The site on the bacterial UPF0738 protein SAOUHSC_00941 posed a problem of mixed chemistry: aliphatic and aromatic side chains lay among acids and amides, so a nanobody had to cover nonpolar surface without stranding the polar groups beside it. No binding measurements entered into what follows, and every structure and effect was predicted.

The target sequence was: MRLYINEIKIKDDILYCYTEDSIKGLSEVGQMLVDSDNYAFAYTLDDGKAYAYLIFVQETWTMLHENMTKKIIINDELELTEFHQELTYILDNIKGNNNYGKEFVATVEETFDIE

The starting nanobody was: QVQLQESGGGLVQAGGSLRLSCAASGRTSRILFNGWYRQAPGKEREFVATIDVLGFTYYADSVKGRFTISRDNAKNTVYLQMNSLKPEDTAVYYCAAAEKTTGPGAFGPGGYAYWGQGTQVTVSS

Predicted starting complex, target first:
């Protein structure tokens, strides 16, 4: 199940992200995955039986970059406690790594201001 | 806690095809990544392909367009379809799995905790 982030607000040094889907009963797994074909990052959630994925499409990336150190809360109810560490890991893994595709890598490097 | 077993290797003429299988057993419900790596004599183990739990696939440049990784979740089995085989593809092929990776190892062998024993693929001219 894919849950798309479609709104981001900043308030009191917290990044509030919203999806139209219910996240009731979901807890974080914390692994972030890269969807290089669709220019998106997926943060893994779990309901105890199956995975669900919070999808951060390219349109959200500038806000993520500008607010990398802030606490992130989904639908006012779920903090993603591993988000910053996981985003940092995948950005380091993408940097200069043509296995993700050269155009995708260039786009990520430009958006996140990676040398 | 996860055991991997490759099969489907063998001898094939250049231009031919093989399908490798990687059967997983044990605690497999938490696997997020599956990969194929290969090692030719005298060379380091190299990345071939990876598939994640979302179905996203990545390939080494040397195999793009010729190899396809796929997964059958009902059978806990990962496949590598190898088409248009070349003598340079001769190697021992290893499947690998990870429940979670940390750091820049998603395509490198250091990110995978579970490995199969390997299956030999030999491509004759």
């Amino acid at each position: 199940m894919r849950l798309y982030i479609n709104e981001i607000k900043i308030k009191d040094d917290i990044l509030y992200c919203y999806t139209e889907d219910s996240i009731k009963g979901l807890s974080e797994v914390g692994q972030m995955l890269v969807d290089s074909d669709n220019y998106a990052f997926a943060y893994t959630l779990d309901d105890g039986k199956a995975y669900a994925y919070l999808i951060f499409v390219q349109e959200t990336w500038t806000m993520l970059h500008e607010n990398m150190t802030k606490k992130i809360i989904i639908n006012d109810e779920l903090e993603l406690t591993e988000f910053h560490q996981e985003l940092t890991y995948i950005l380091d893994n993408i940097k200069g790594n043509n296995n993700y595709g050269k155009e995708f890598v260039a786009t990520v490097e430009e958006t996140f201001d990676i040398e | 806690q996860v055991q991997l077993q490759e099969s489907g290797g063998g001898l094939v003429q250049a231009g031919g095809s093989l399908r490798l299988s990687c059967a997983a057993s044990g605690r497999t419900s938490r696997i997020l990544f599956n990969g194929w790596y290969r090692q030719a004599p005298g060379k380091e183990r190299e990345f071939v392909a990876t598939i994640d739990v979302l179905g996203f696939t990545y390939y080494a440049d040397s195999v793009k367009g010729r190899f396809t990784i796929s997964r059958d979740n009902a059978k806990n089995t990962v496949y590598l379809q190898m088409n248009s085989l070349k003598p340079e593809d001769t190697a021992v092929y290893y499947c690998a799995a990870a429940e979670k990776t940390t750091g820049p190892g998603a395509f490198g062998p250091g990110g995978y905790a579970y490995w199969g024993q390997g299956t030999q693929v030999t491509v004759s001219s």

Both chains were numbered sequentially, with no antibody numbering scheme. In the starting model, binder L32 and F33 in CDR1 and V53, L54 and F56 in CDR2 covered the target strands carrying Q31, L33, V34, D35, Y51 and Y53. Binder R30 and K100 formed salt bridges with target D46 and E82, respectively, while binder Y58 and T102 reached the target's helical residues Y100 and Y89. Each mutant of the nanobody was ranked against the parent sequence, meaning the best design up to that point.

S29I+P104L was predicted to destabilize the complex greatly. In the parent sequence, S29 in CDR1 had only grazed target Y51, and P104 in CDR3 had only grazed target N93. The mutant could not be placed reliably, and such faint contacts did not explain so large a loss. Removing the proline may have loosened CDR3, but neither mutation was tested alone.

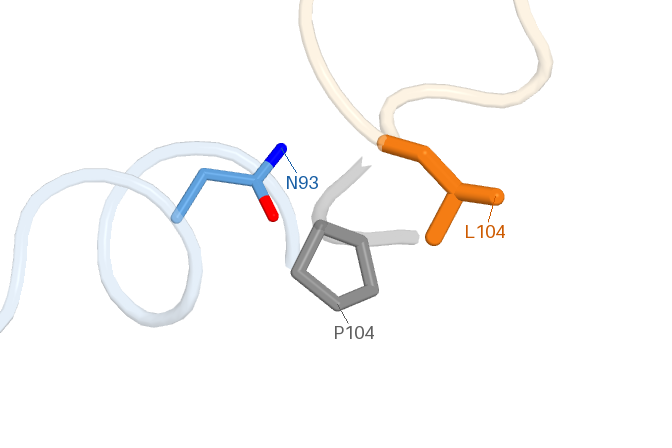
P104L is shown with target N93, with the old side chain in gray, the new one in orange and the target in blue. Each close-up shows one of several predicted models, with close polar atoms joined by dashes; only those that persist from model to model count as bonds in the text.

F56Y+K100T was also predicted to be strongly destabilizing. Binder F56 in CDR2 had rested against target V34 and D35, while K100 in CDR3 had lain along target Q31 and paired with E82. No dependable pose emerged for the mutant. Threonine has neither the reach nor the charge of lysine, which made the salt bridge a plausible casualty, although the added hydroxyl at position 56 could not be judged separately.

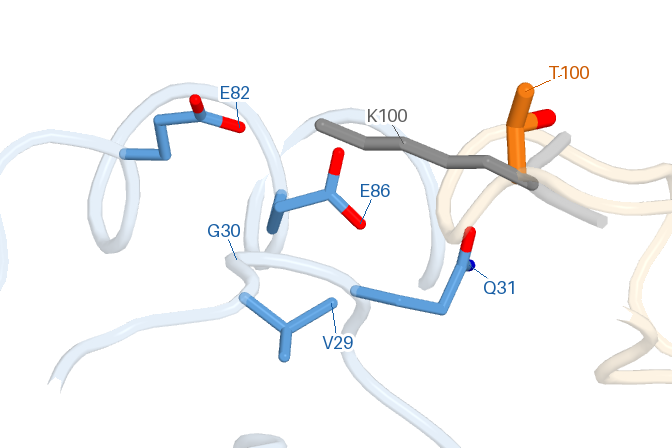
K100T is overlaid on the parent's pose, among target V29, G30, Q31, E82 and E86.

G103I left the predicted stability of the complex essentially unchanged. This CDR3 glycine had brushed target Y89, and the isoleucine made no lasting contact with the target. The loop apparently had room for a branched side chain but offered it nothing to bury against, and the parent sequence was kept.

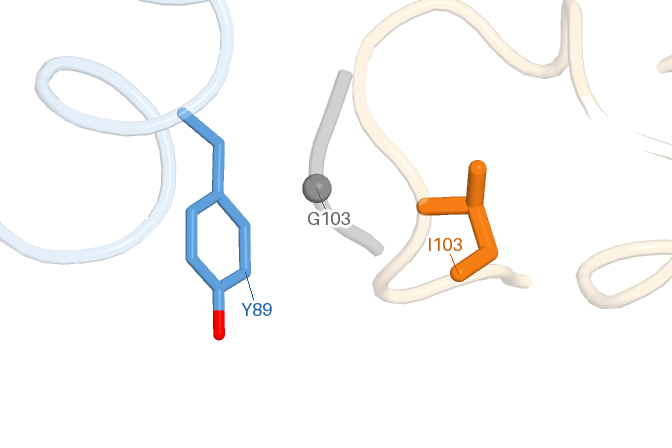
G103I is shown beside target Y89.

L32V+F107Y was predicted to destabilize the complex. Binder L32 had packed against target Q31 and Y51, whereas F107 in CDR3 had only skimmed target N93, N97 and Y100. The mutant's placement was uncertain. The shorter valine may have fallen short of the strand surface, though the new tyrosine could also have contributed.

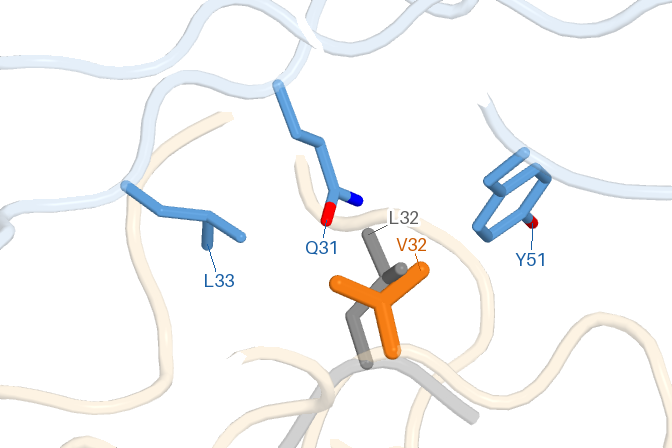
L32V is shown with target Q31, L33 and Y51.

With S29F+A106I, the complex was predicted to be about as stable as before. Phenylalanine at binder position 29 touched target Y51 as lightly as serine had, and position 106 in CDR3 exchanged a glancing contact with target N93 for one with Y100. Elsewhere, binder F56 lost its packing against target V34. Neither larger side chain found a real seat, and neither was carried forward.

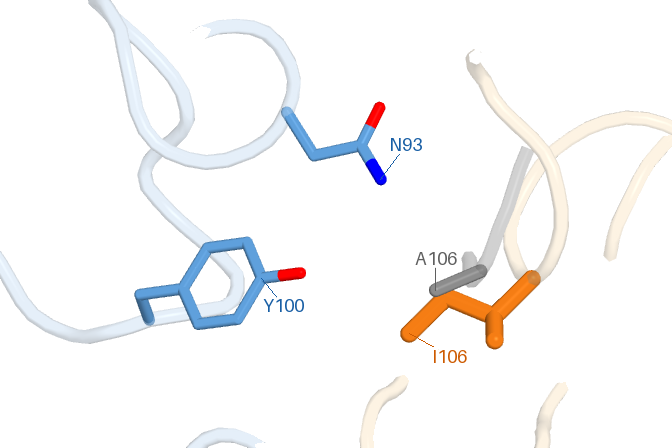
A106I is shown with target N93 and Y100.

D52T+Y58F, both in CDR2, made no appreciable difference to predicted stability. Binder D52 had lain at the fringe of target L33 and V34, and threonine kept no steady contact. Binder Y58 had hydrogen-bonded to the backbone of target V34 and leaned on Y100; phenylalanine gave up that bond and packed against target N99 and Y100. This suggested that the ring mattered more than its hydroxyl, but the parent sequence stayed in place.

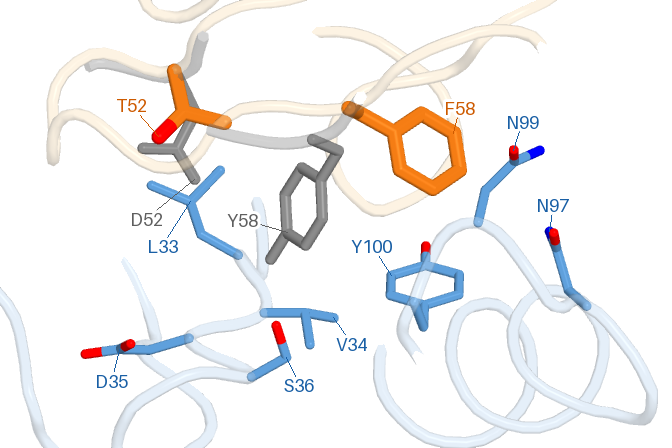
D52T+Y58F is shown with target residues including L33, V34, N99 and Y100.

V53T was predicted to make the complex less stable. This CDR2 valine had sat against the ring of target Y53, and the mutant gave no trustworthy pose. Threonine has nearly the same shape but replaces a methyl group with a hydroxyl, so the likely cost was placing a polar group at a nonpolar contact.

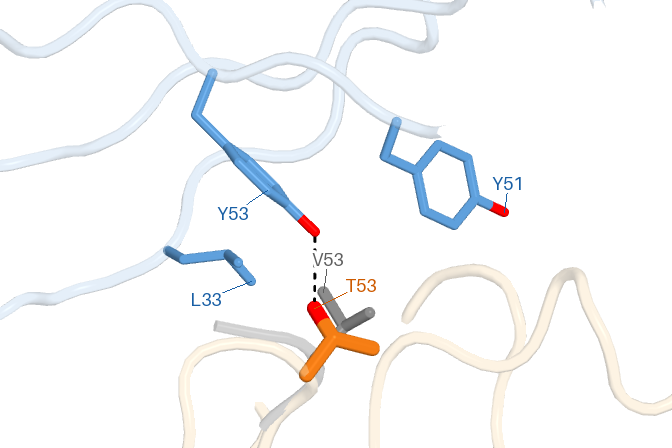
V53T is shown with target L33, Y51 and Y53.

For V53E+Y59L, the predicted destabilization was large. Binder V53 had packed against target Y53, and Y59, also in CDR2, had just reached target N99; the new contacts could not be established. Burying a carboxylate generally costs more than burying a hydroxyl, which fitted a preference for nonpolar residues at binder position 53, but Y59L may have shared the responsibility.

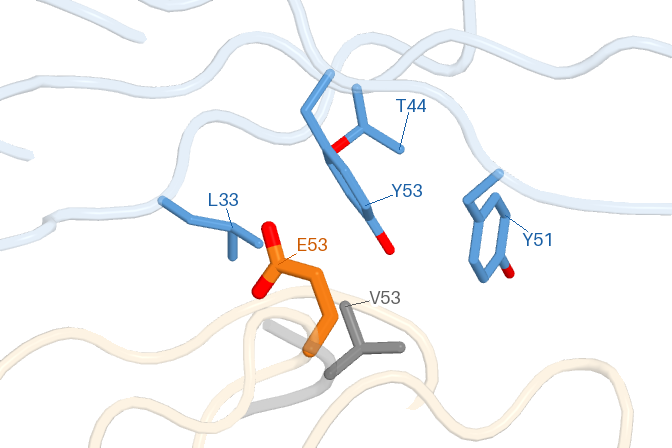
V53E is overlaid on the parent's pose, near target L33, T44, Y51 and Y53.

F107Q was predicted to stabilize the complex. The CDR3 phenylalanine had hovered near target N93, N97 and Y100 without settling on them, whereas glutamine formed a hydrogen bond to N93. An amide can both donate and accept hydrogen bonds, and it probably suited this asparagine-rich helical patch better than a loosely held ring. F107Q became part of the parent sequence.

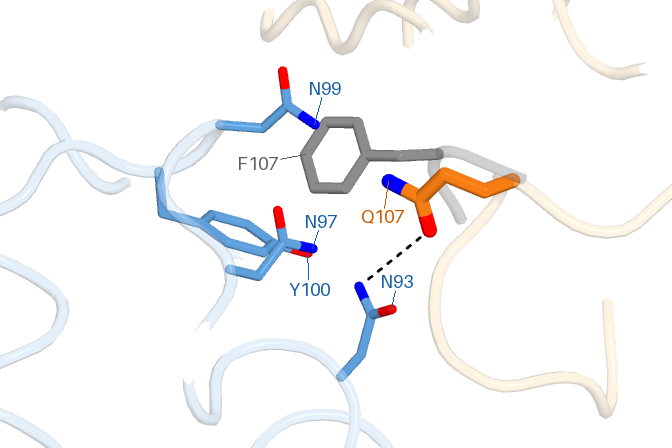
F107Q is shown with target N93, N97, N99 and Y100.

L32Y+Y59L was predicted to destabilize the complex severely. In the updated parent, binder L32 had nestled among target Q31, T44 and Y51, and the backbone of binder Y59 had hydrogen-bonded to target N99. The mutant had no convincing arrangement on the target. Tyrosine may have been too bulky at position 32, just as valine may have been too small, but both came with another mutation.

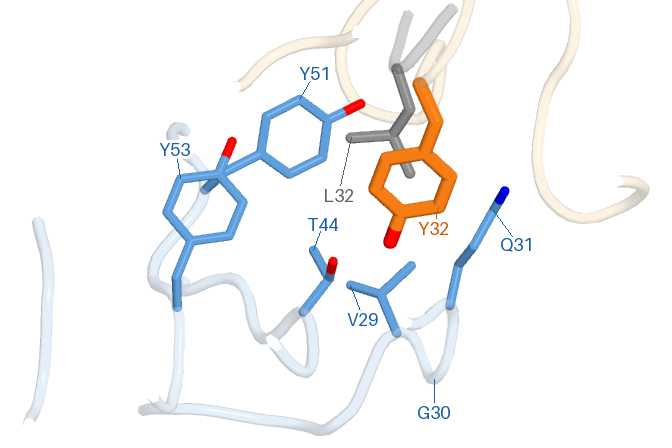
L32Y is shown with target residues including Q31, T44, Y51 and Y53.

K100R brought a large predicted destabilization. The binder's lysine had packed along target Q31, hydrogen-bonded to the backbone of V29 and formed a salt bridge with E82, while the arginine mutant could not be positioned with confidence. Because the positive charge was preserved, charge alone was evidently insufficient. The broad, flat guanidinium group may not have fitted where lysine's compact amine did.

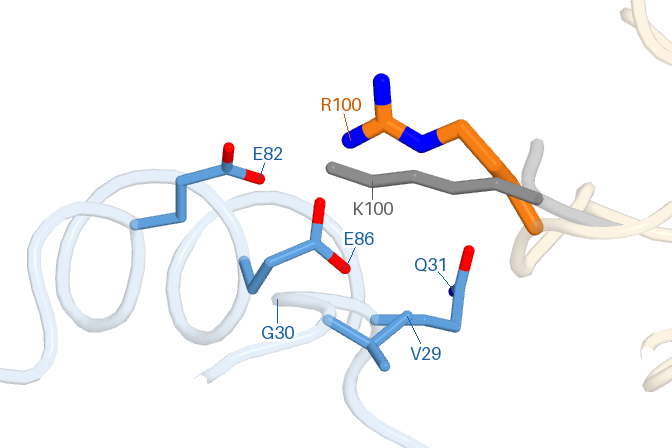
K100R is overlaid on the parent's pose, among target V29, G30, Q31, E82 and E86.

D52F was likewise predicted to destabilize the complex sharply. The binder's aspartate had made only marginal contact with target L33 and V34, and the mutant's pose was unresolved, so the contacts offered little explanation. Since threonine had been tolerated here alongside Y58F, crowding by the large ring seemed a likelier cause than loss of the charge.

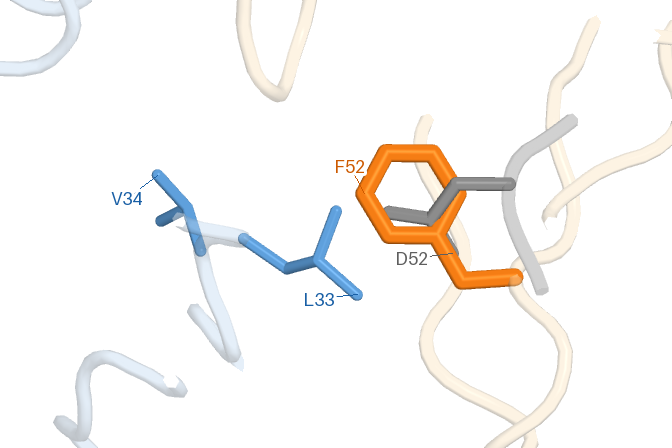
D52F is shown beside target L33 and V34.

L54I+A106P was predicted to make the complex more stable. In CDR2, isoleucine retained leucine's packing against target L33 and Y53 and extended it to D35. In CDR3, proline lightly touched target N93, where alanine had had no consistent contact. A better fit to the strands or a stiffer loop could each have accounted for the gain, and both mutations were carried forward.

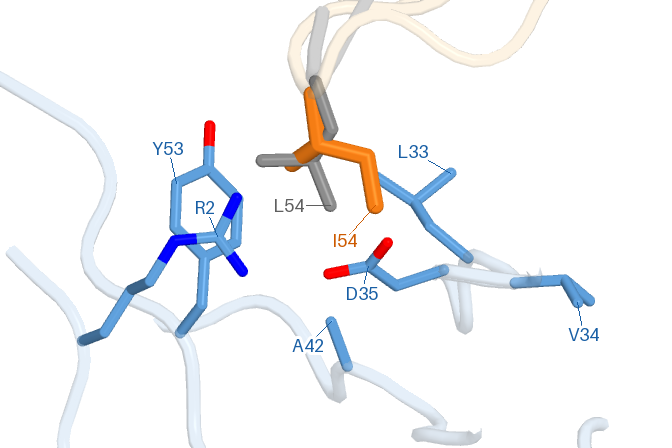
L54I is shown with target residues including L33, D35 and Y53.

F56V+Y59L was predicted to destabilize the complex markedly. Binder F56, which by then lay against target Y100, gave way to a valine that packed against D35. Position 59 lost its backbone hydrogen bond to target N99 and kept only a faint contact, while binder Y58 lost both its bond to target N97 and its packing against N99. This stretch of CDR2 appeared to have slipped off the helical patch. Y59L had now featured in three heavily destabilized mutants, though never alone.

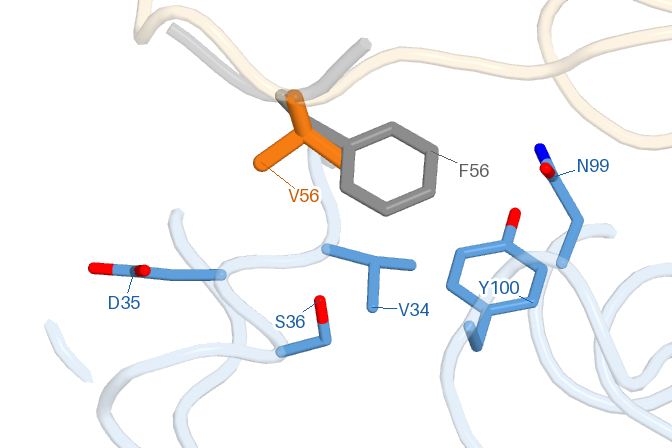
F56V is shown with target V34, D35, S36, N99 and Y100.

The prediction for Y58T+G105F was a much less stable complex. Binder Y58 had hydrogen-bonded to target N97 and spread across N97, N99 and Y100, whereas threonine reached only N99. Phenylalanine at CDR3 position 105 packed against target N93, which glycine had merely brushed, and binder F56 gained contact with target N99. These additions may have failed to offset the lost ring, or replacing the glycine may itself have strained the loop.

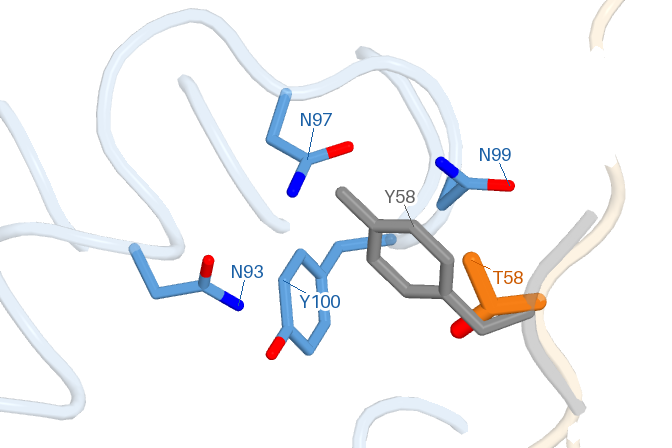
Y58T is shown with target N93, N97, N99 and Y100.

F56Y+T101L was predicted to stabilize the complex. Where binder F56 had rested on target Y100, tyrosine packed against D35 and D37 and hydrogen-bonded to D35 and to the backbone of S36 and D37. Position 101 in CDR3 kept its backbone bond to target Q31. Binder R30 gained a hydrogen bond to the backbone of target G48, binder K100 a salt bridge with target E86, and binder Q107 a hydrogen bond to target N97. In exchange, binder V53 and I54 left target Y53, and binder Y58 lost its bond to target N97.

The new hydroxyl plausibly anchored CDR2 at the target's acidic loop, although its effect could not be separated from that of T101L. The result also pointed to K100T as the likelier liability in F56Y+K100T. Both F56Y and T101L joined the parent sequence.

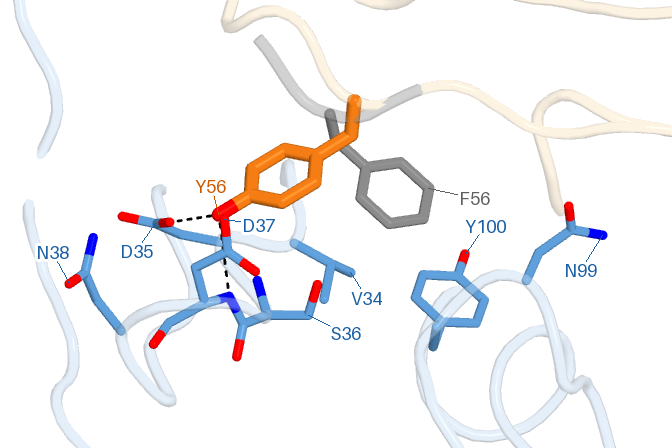
F56Y is shown with target residues including D35, S36, D37 and Y100.

L101P was predicted to destabilize the complex drastically. Binder L101, like threonine before it, had bonded to target Q31 through its backbone, and the proline mutant yielded no credible pose. Proline lacks an amide hydrogen and restricts the main chain, so it probably disrupted a bond that two quite different side chains had allowed.

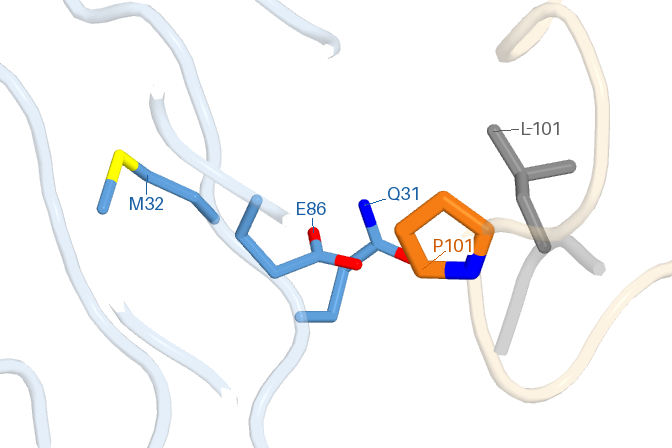
L101P is overlaid on the parent's pose, near target Q31, M32 and E86.

R30F+Y56F led to a large predicted destabilization. In CDR1, phenylalanine kept the backbone bond to target Y51 but lost arginine's salt bridge with D46, its bond to the G48 backbone and its packing against Y51. Without its hydroxyl, binder residue 56 abandoned target D35, S36 and D37 and returned to Y100. Polar anchors disappeared at both positions, so the loss could not be assigned to either alone.

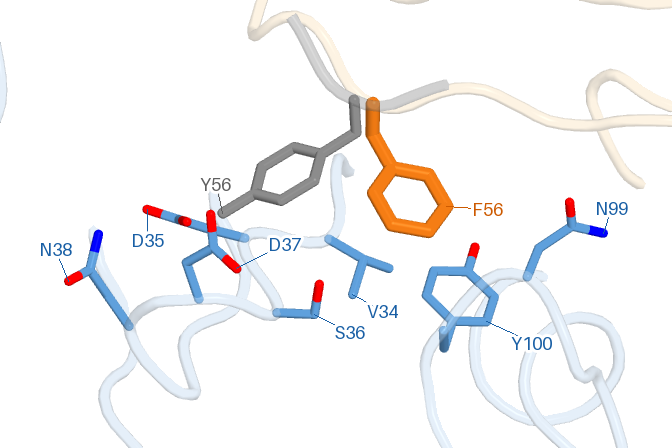
Y56F is shown with target residues including D35, S36, D37 and Y100.

The highest-ranked design carried L54I+F56Y+T101L+A106P+F107Q and was predicted to form a far more stable complex than the starting nanobody, with a confidently modelled interface.

Its sequence was: QVQLQESGGGLVQAGGSLRLSCAASGRTSRILFNGWYRQAPGKEREFVATIDVIGYTYYADSVKGRFTISRDNAKNTVYLQMNSLKPEDTAVYYCAAAEKLTGPGPQGPGGYAYWGQGTQVTVSS

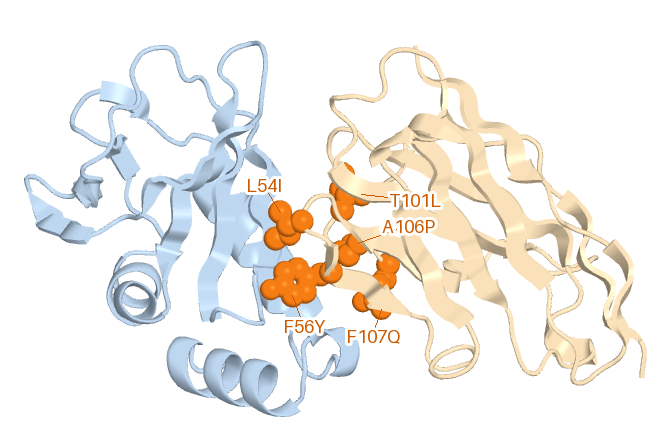
The whole final complex is shown with the target in pale blue, the binder in pale orange and the side chains that differ from the start as orange spheres.

Overall, the predictions favored a nonpolar center ringed by well-matched polar groups. At the center, binder L32, F33 and I54 covered target Q31, L33, D35 and Y51. Leucine appeared to be a suitable size at position 32, and valine was preferred to threonine at binder position 53, although its packing did not persist in the final model. Around the center, the favored residues were arginine at 30 for target D46, lysine specifically at 100 for target E82 or E86, tyrosine at 56 for target D35 through D37, and glutamine at 107 for target N93 or N97. An aromatic ring at 58 covered target N99 and Y100, binder P104 met target Y89, and the backbones of binder Y59 and L101 bonded to target N99 and Q31.

The clearest warnings came from single mutations: a polar side chain at binder position 53, a bulky ring at 52, arginine at 100 and proline at 101. Paired mutations argued more tentatively against resizing L32, removing the rings at 56, 58 or 59, and replacing R30 or P104. Extra hydrophobic bulk at the peripheral positions 29, 103 and 106 brought no predicted benefit, and at the target's polar rim the predictions favored side chains that could hydrogen-bond to its acids, amides and exposed backbone.